User: The target is a bacterial putative kinase inhibitor protein.

Target sequence: MTAPFTLTSPAFNNNDTLPLAQVHNGAGGANRSPELHWANPPAGTKSFALTCYDPDAPTGSGFWHWYIINLPADVHSLAENVAVDGLPAGARHGRNDYGDYNYGGACPPPGHGAHRYIFTIHALDCDHLDLPQDVTTARIGFTVWQHSLGSASLTATFGR

Starting minibinder: RKLNQDEKYEQFALAKEAFDKMVAEGKSLEEIKAAFLAKWNAMGFAEEDKQYLLSMLDQMWAKQ

Structure prediction before any mutation:
Amino acid sequence: MTAPFTLTSPAFNNNDTLPLAQVHNGAGGANRSPELHWANPPAGTKSFALTCYDPDAPTGSGFWHWYIINLPADVHSLAENVAVDGLPAGARHGRNDYGDYNYGGACPPPGHGAHRYIFTIHALDCDHLDLPQDVTTARIGFTVWQHSLGSASLTATFGR
Amino acid sequence: RKLNQDEKYEQFALAKEAFDKMVAEGKSLEEIKAAFLAKWNAMGFAEEDKQYLLSMLDQMWAKQ
Repeated sequence: MTAPFTLTSPAFNNNDTLPLAQVHNGAGGANRSPELHWANPPAGTKSFALTCYDPDAPTGSGFWHWYIINLPADVHSLAENVAVDGLPAGARHGRNDYGDYNYGGACPPPGHGAHRYIFTIHALDCDHLDLPQDVTTARIGFTVWQHSLGSASLTATFGR
Repeated sequence: RKLNQDEKYEQFALAKEAFDKMVAEGKSLEEIKAAFLAKWNAMGFAEEDKQYLLSMLDQMWAKQ
């Protein structure tokens, strides 16, 4: 029996309201990336990618709040606010849909209802993705999918 | 019309999101392909590009 691949946070449980610490400054939050822990990745995992995606954004293609690639295979957690304080060696941000290389907090339009903020850890079969600094989110997504051995997700909601 | 590489990445991303939704709704691979072909035909995609994107749907199906 194999324990499941999981992603958790001490800040919230799956389907909880996203804490204000993780909400964008423009929506009254502190814009801090959540503390995250993952366990039991698939055998053969050589690196991780981490994403935060809002599928409910009224853009026609959702909203990508956070991209990290090249997390080392021996890294299984990220501290709160790691996006500002510096990533583990080797890892880097991709450009989020705010246009920044960081975590951008939840900022759903007022009155739109609660949006889902889906944090996903992706286990990859290679130790490094060699992508340009200005790589598009679509190319990152394709490349992660191509190398993915499996993933685990943790969802929060926020509305205003 | 013929897609450049960036457009192929964008079409893959759109397809993956819709594919996952259709699978969650219980759609068959045949139903999924038919829906995407209808869309890509309406957009005027070249036959070569439609065949590439169909092969991506096959790969998505196999990996799930």

Model: All structures and effects of substitutions described here are computed predictions, not measurements.

User: The first design puts serine in place of binder Lys16, which rests against target Trp145, and lysine in place of Glu30, which has no lasting target contact. Does it bind better?

Model: No, it is predicted to bind far worse, and no reliable pose emerges. Losing the Trp145 contact could matter, but the two substitutions cannot be judged separately.

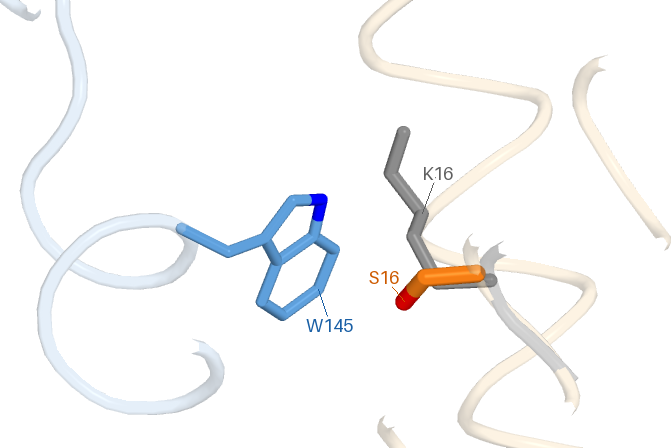
Serine (orange) in place of binder Lys16 (gray), overlaid on the starting pose beside target Trp145 (blue). Each close-up shows one of several predicted models, with close polar atoms joined by dashes; only those that persist from model to model count as bonds in the text.

User: Binder Glu17 touches and hydrogen-bonds to target Tyr53. Would histidine in its place help or hurt?

Model: It helps predicted binding greatly, and this design becomes the parent for what follows. His17 hydrogen-bonds to the backbone of target Pro55 and Gly60 and lies against Gly60 and Ser61, while binder Glu10 and Lys16 lose their packing on target Ala138 and Trp145, respectively. A compact, mostly neutral ring probably suits this loop better than a carboxylate.

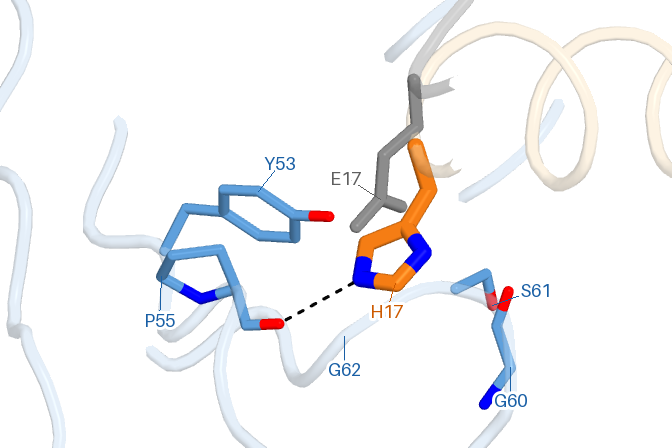
Histidine in place of binder Glu17, with target Tyr53, Pro55, Gly60 and Ser61.

User: Binder Phe12 sits against target Phe142 and Trp145. With threonine in its place, is binding tighter or looser than the parent's?

Model: Much looser, by prediction, with no dependable pose. Small, polar threonine probably cannot cover those aromatic rings on the target's helix.

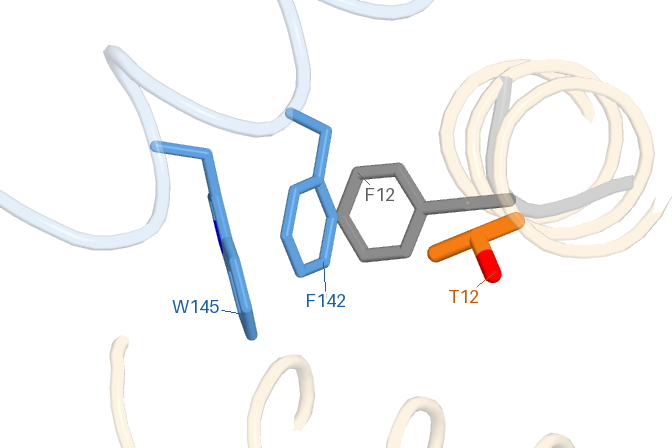
Threonine in place of binder Phe12, overlaid on the parent's pose beside target Phe142 and Trp145.

User: Does lysine in place of Phe12, at that same aromatic contact, gain or lose affinity?

Model: It loses a great deal of predicted affinity, and the binder's placement becomes uncertain. Lysine has reach, but likely brings a charge where a flat, nonpolar face is needed.

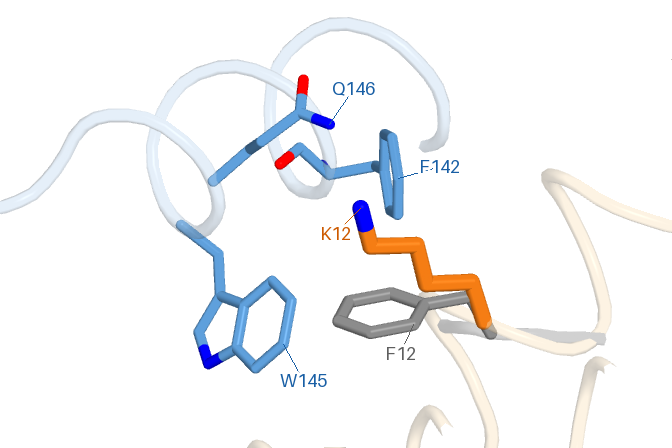
Lysine in place of binder Phe12, overlaid on the parent's pose beside target Phe142, Trp145 and Gln146.

User: I only have budget for improvements. Does arginine in place of binder His17, which bonds to the target loop's backbone, qualify?

Model: It doesn't; predicted binding falls sharply. Arg17 hydrogen-bonds to the backbone of target Pro55, Ala57, Thr59 and Gly60 and touches Ser61, so the bonds do not explain the loss. Its length and charge may be costly to accommodate.

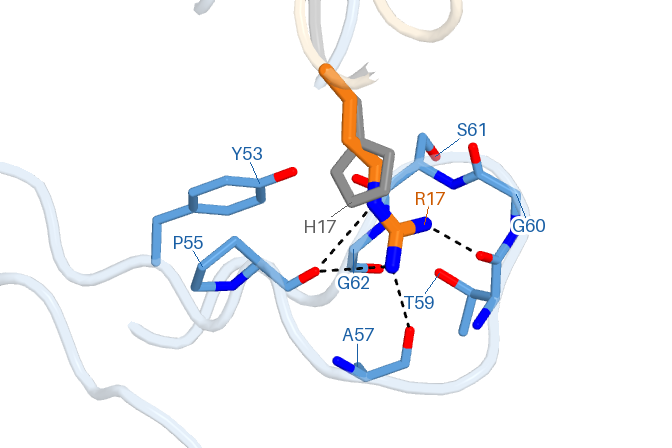
Arginine in place of binder His17, with target Pro55, Ala57, Thr59, Gly60 and Ser61.

User: On the binder's third helix, Met56 grazes target Phe142 and Trp145, while Lys63 lies against Trp145 and hydrogen-bonds to its backbone. Do serine in place of Met56 and tyrosine in place of Lys63 improve binding?

Model: No, modelled binding is far worse, without a trustworthy pose. Serine offers less nonpolar surface and tyrosine lacks lysine's amine; either or both could be responsible.

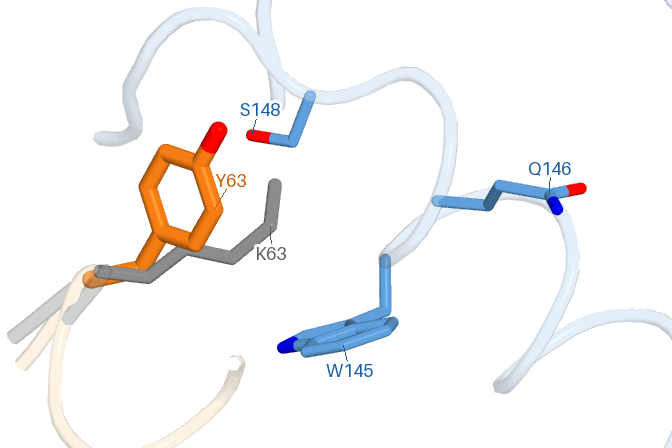
Tyrosine in place of binder Lys63, overlaid on the parent's pose beside target Trp145, Gln146 and Ser148.

User: Would leucine in place of Met56 alone help or hurt, given methionine's light contact?

Model: It helps in the prediction, and the parent now carries Leu56 alongside His17. Leucine settles against target Phe142 and Trp145, suggesting that its branched, less flexible side chain fits these rings more snugly.

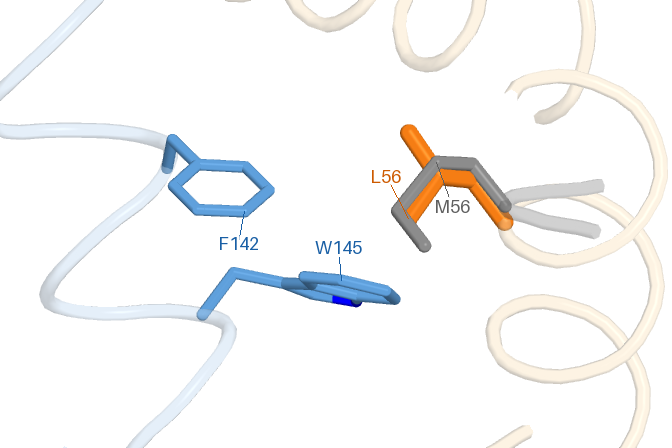
Leucine in place of binder Met56, with target Phe142 and Trp145.

User: Binder Asp6 makes no consistent target contact. Is binding tighter or looser with glutamate in its place?

Model: Neither; it is expected to bind about as well, so Asp6 stays. The longer side chain just brushes target Thr136, apparently too lightly to matter.

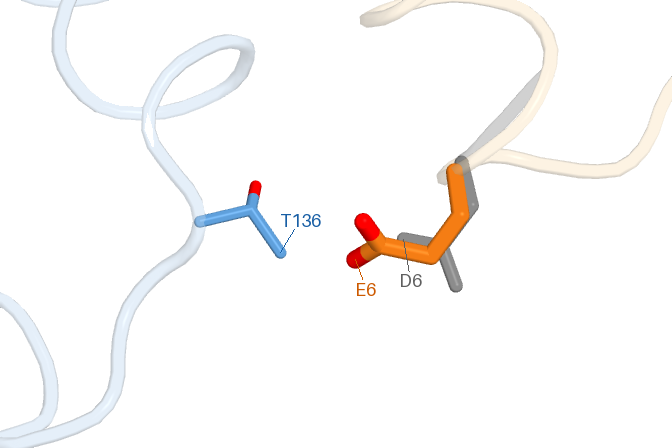
Glutamate in place of binder Asp6, with target Thr136.

User: Binder Tyr9 lies across target Ala138, Arg139 and Phe142. Does glutamine in its place gain or lose affinity?

Model: It loses predicted affinity heavily, and no convincing pose remains. A flexible amide probably cannot replace the broad ring against this stretch of helix.

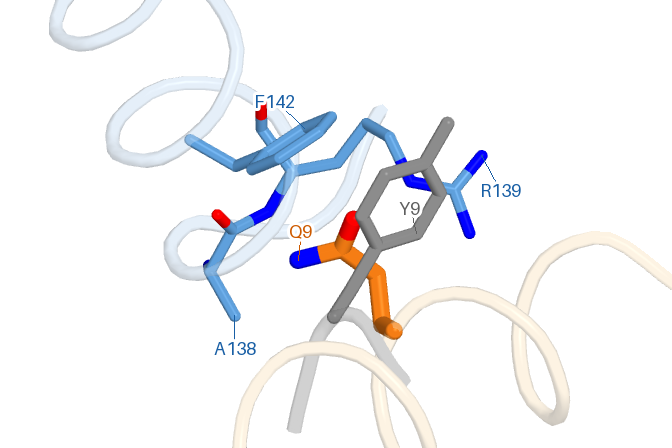
Glutamine in place of binder Tyr9, overlaid on the parent's pose beside target Ala138, Arg139 and Phe142.

User: Does glutamine in place of binder Lys63, which touches and bonds to target Trp145, qualify for my budget?

Model: It doesn't; computed binding drops steeply and the pose is uncertain. This isolates Lys63 as important. Glutamine can also donate hydrogen bonds, so lysine's reach or positive charge may be what counts.

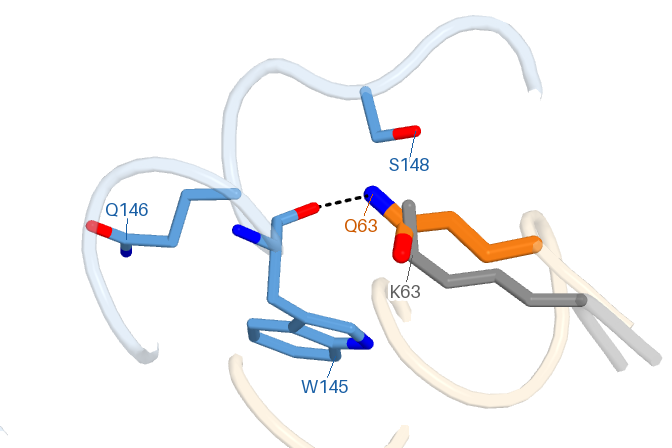
Glutamine in place of binder Lys63, overlaid on the parent's pose beside target Trp145, Gln146 and Ser148.

User: Does leucine in place of binder Phe12, the ring against target Phe142 and Trp145, make binding better?

Model: No, predicted binding is far weaker, with no reliable placement. Taken with threonine and lysine, this suggests that hydrophobicity alone is insufficient and the ring's size and shape matter.

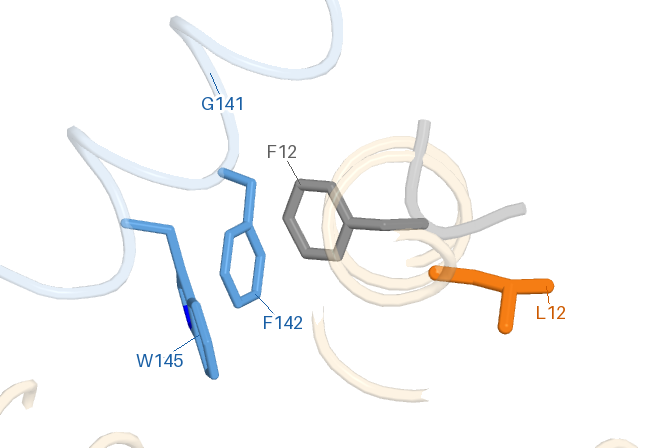
Leucine in place of binder Phe12, overlaid on the parent's pose beside target Gly141, Phe142 and Trp145.

User: Binder Leu14 skims target Gly60 and Ser61; Phe36, on the binder's second helix, has no regular target contact. Would arginine in place of Leu14 plus glutamine in place of Phe36 help or hurt?

Model: Together they help predicted binding, and both enter the parent. Arg14 lightly touches target Thr59, Gly60 and Ser61, while Gln36 stays off the interface. These contacts do not clearly explain the gain, and neither substitution can take sole credit.

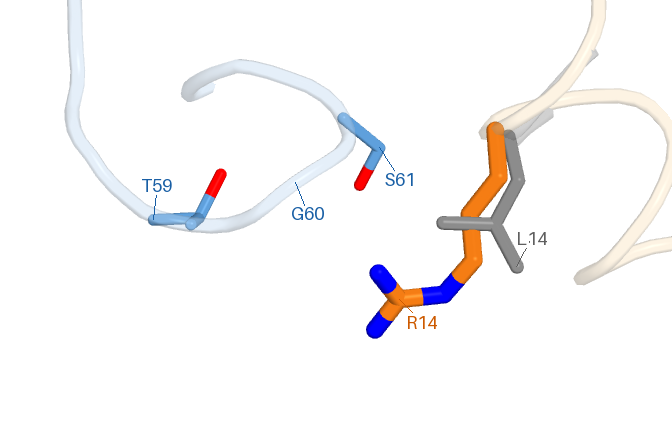
Arginine in place of binder Leu14, with target Thr59, Gly60 and Ser61.

User: Binder Glu10 grazes target Ala138, and binder Lys63 still holds target Trp145. With alanine in place of Glu10 and phenylalanine in place of Lys63, is binding tighter or looser?

Model: Far looser, as modelled. Ala10 still grazes Ala138, and binder Arg14 settles onto target Gly60, but Phe63 loses the backbone bond and only brushes target Trp145 and Ser148. Given the earlier glutamine result, losing Lys63 is the likelier cause.

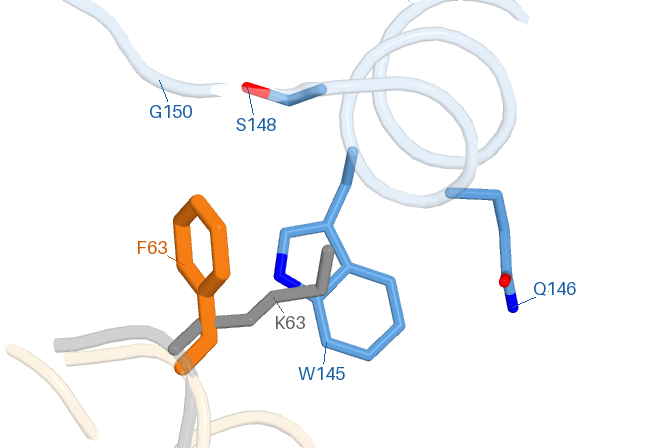
Phenylalanine in place of binder Lys63, with target Trp145, Gln146 and Ser148.

User: Take histidine in place of binder Glu10, beside target Ala138, and methionine in place of binder Gln59, which leans on target Trp145. Is affinity gained or lost?

Model: The design loses predicted affinity. Both new residues keep the old contacts, and binder Arg14 packs against target Gly60, so the contacts neither explain the loss nor single out a substitution.

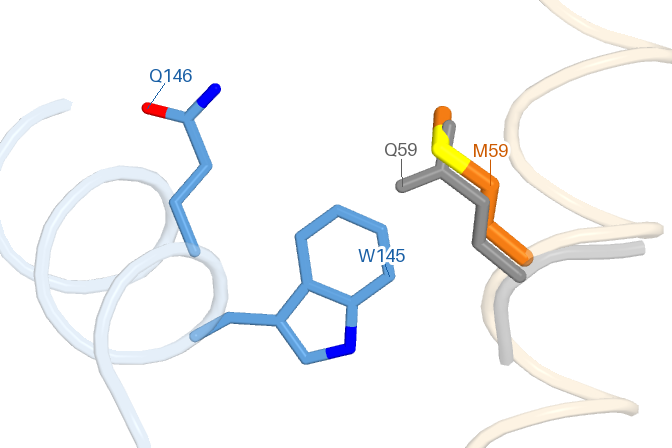
Methionine in place of binder Gln59, with target Trp145 and Gln146.

User: Does leucine in place of binder Gln36, which sits off the interface, qualify as an improvement?

Model: It doesn't; predicted binding is flat, so Gln36 stays. Leucine makes no lasting target contact either. This tolerance hints that Arg14 drove the earlier gain, though removing Phe36 could also have mattered.

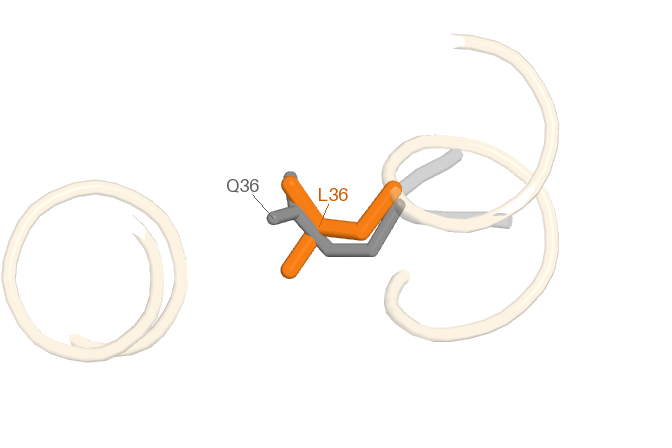
Leucine in place of binder Gln36, with no target residue near enough to draw.

User: Binder His17 now rests on target Pro55, Gly60 and Ser61, keeping its backbone hydrogen bonds. Does leucine in its place bind better?

Model: No, predicted binding stays about the same, and His17 is retained. Leu17 packs against Pro55 and Ser61 without those bonds, while binder Glu10 hydrogen-bonds to target Ser61 and binder Arg14 presses on target Gly60. Those contacts may compensate, or moderate size and little charge may matter more here than hydrogen bonding.

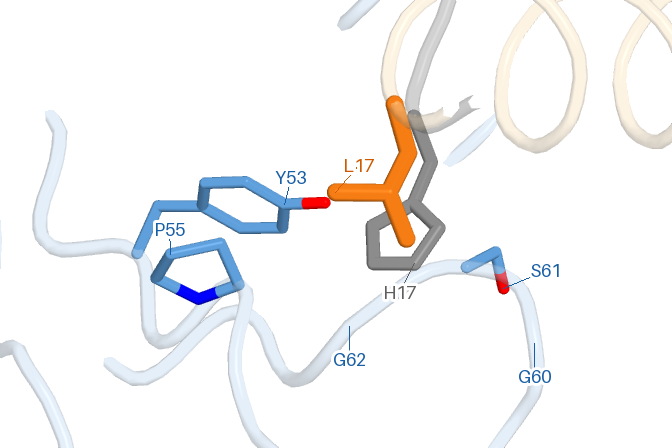
Leucine in place of binder His17, with target Tyr53, Pro55, Gly60 and Ser61.

User: Which design ranks best overall?

Model: The one carrying Arg14, His17, Gln36 and Leu56, which is predicted to bind far better than the start and has a confidently modelled interface.

Its sequence: RKLNQDEKYEQFARAKHAFDKMVAEGKSLEEIKAAQLAKWNAMGFAEEDKQYLLSLLDQMWAKQ

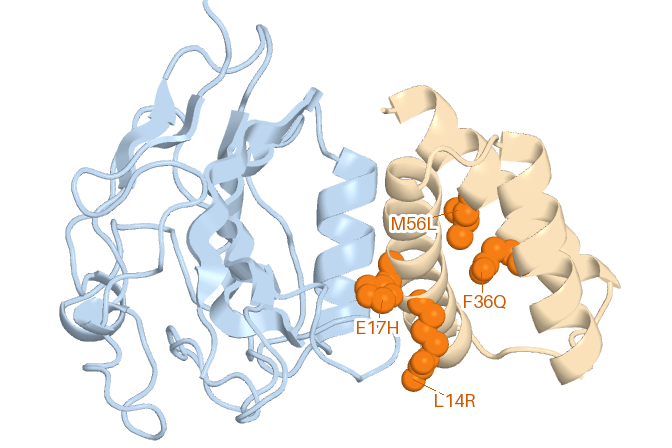
The whole final complex, with the target pale blue, the binder pale orange and side chains that differ from the start as orange spheres.

User: What does this target want from a binder?

Model: The predictions favor close packing around target Phe142 and Trp145. The binder's first helix supplies the aromatic rings of Tyr9 and Phe12. Its third helix adds branched, nonpolar Leu56 and long, positive Lys63, which reaches the backbone of Trp145. Binder Gln59 and Met60 also lie against that tryptophan, though neither is varied alone.

At the target loop spanning Pro55 to Ser61, the predictions favor a medium-sized, largely uncharged residue at binder position 17, either histidine or leucine. Binder Arg14 and Gln36 are favored as a pair, with leucine serving about equally at 36.

They argue against glutamate or arginine at binder position 17, giving up the rings at 9 or 12, and replacing Lys63. Extra hydrogen bonds alone do not ensure better predicted binding.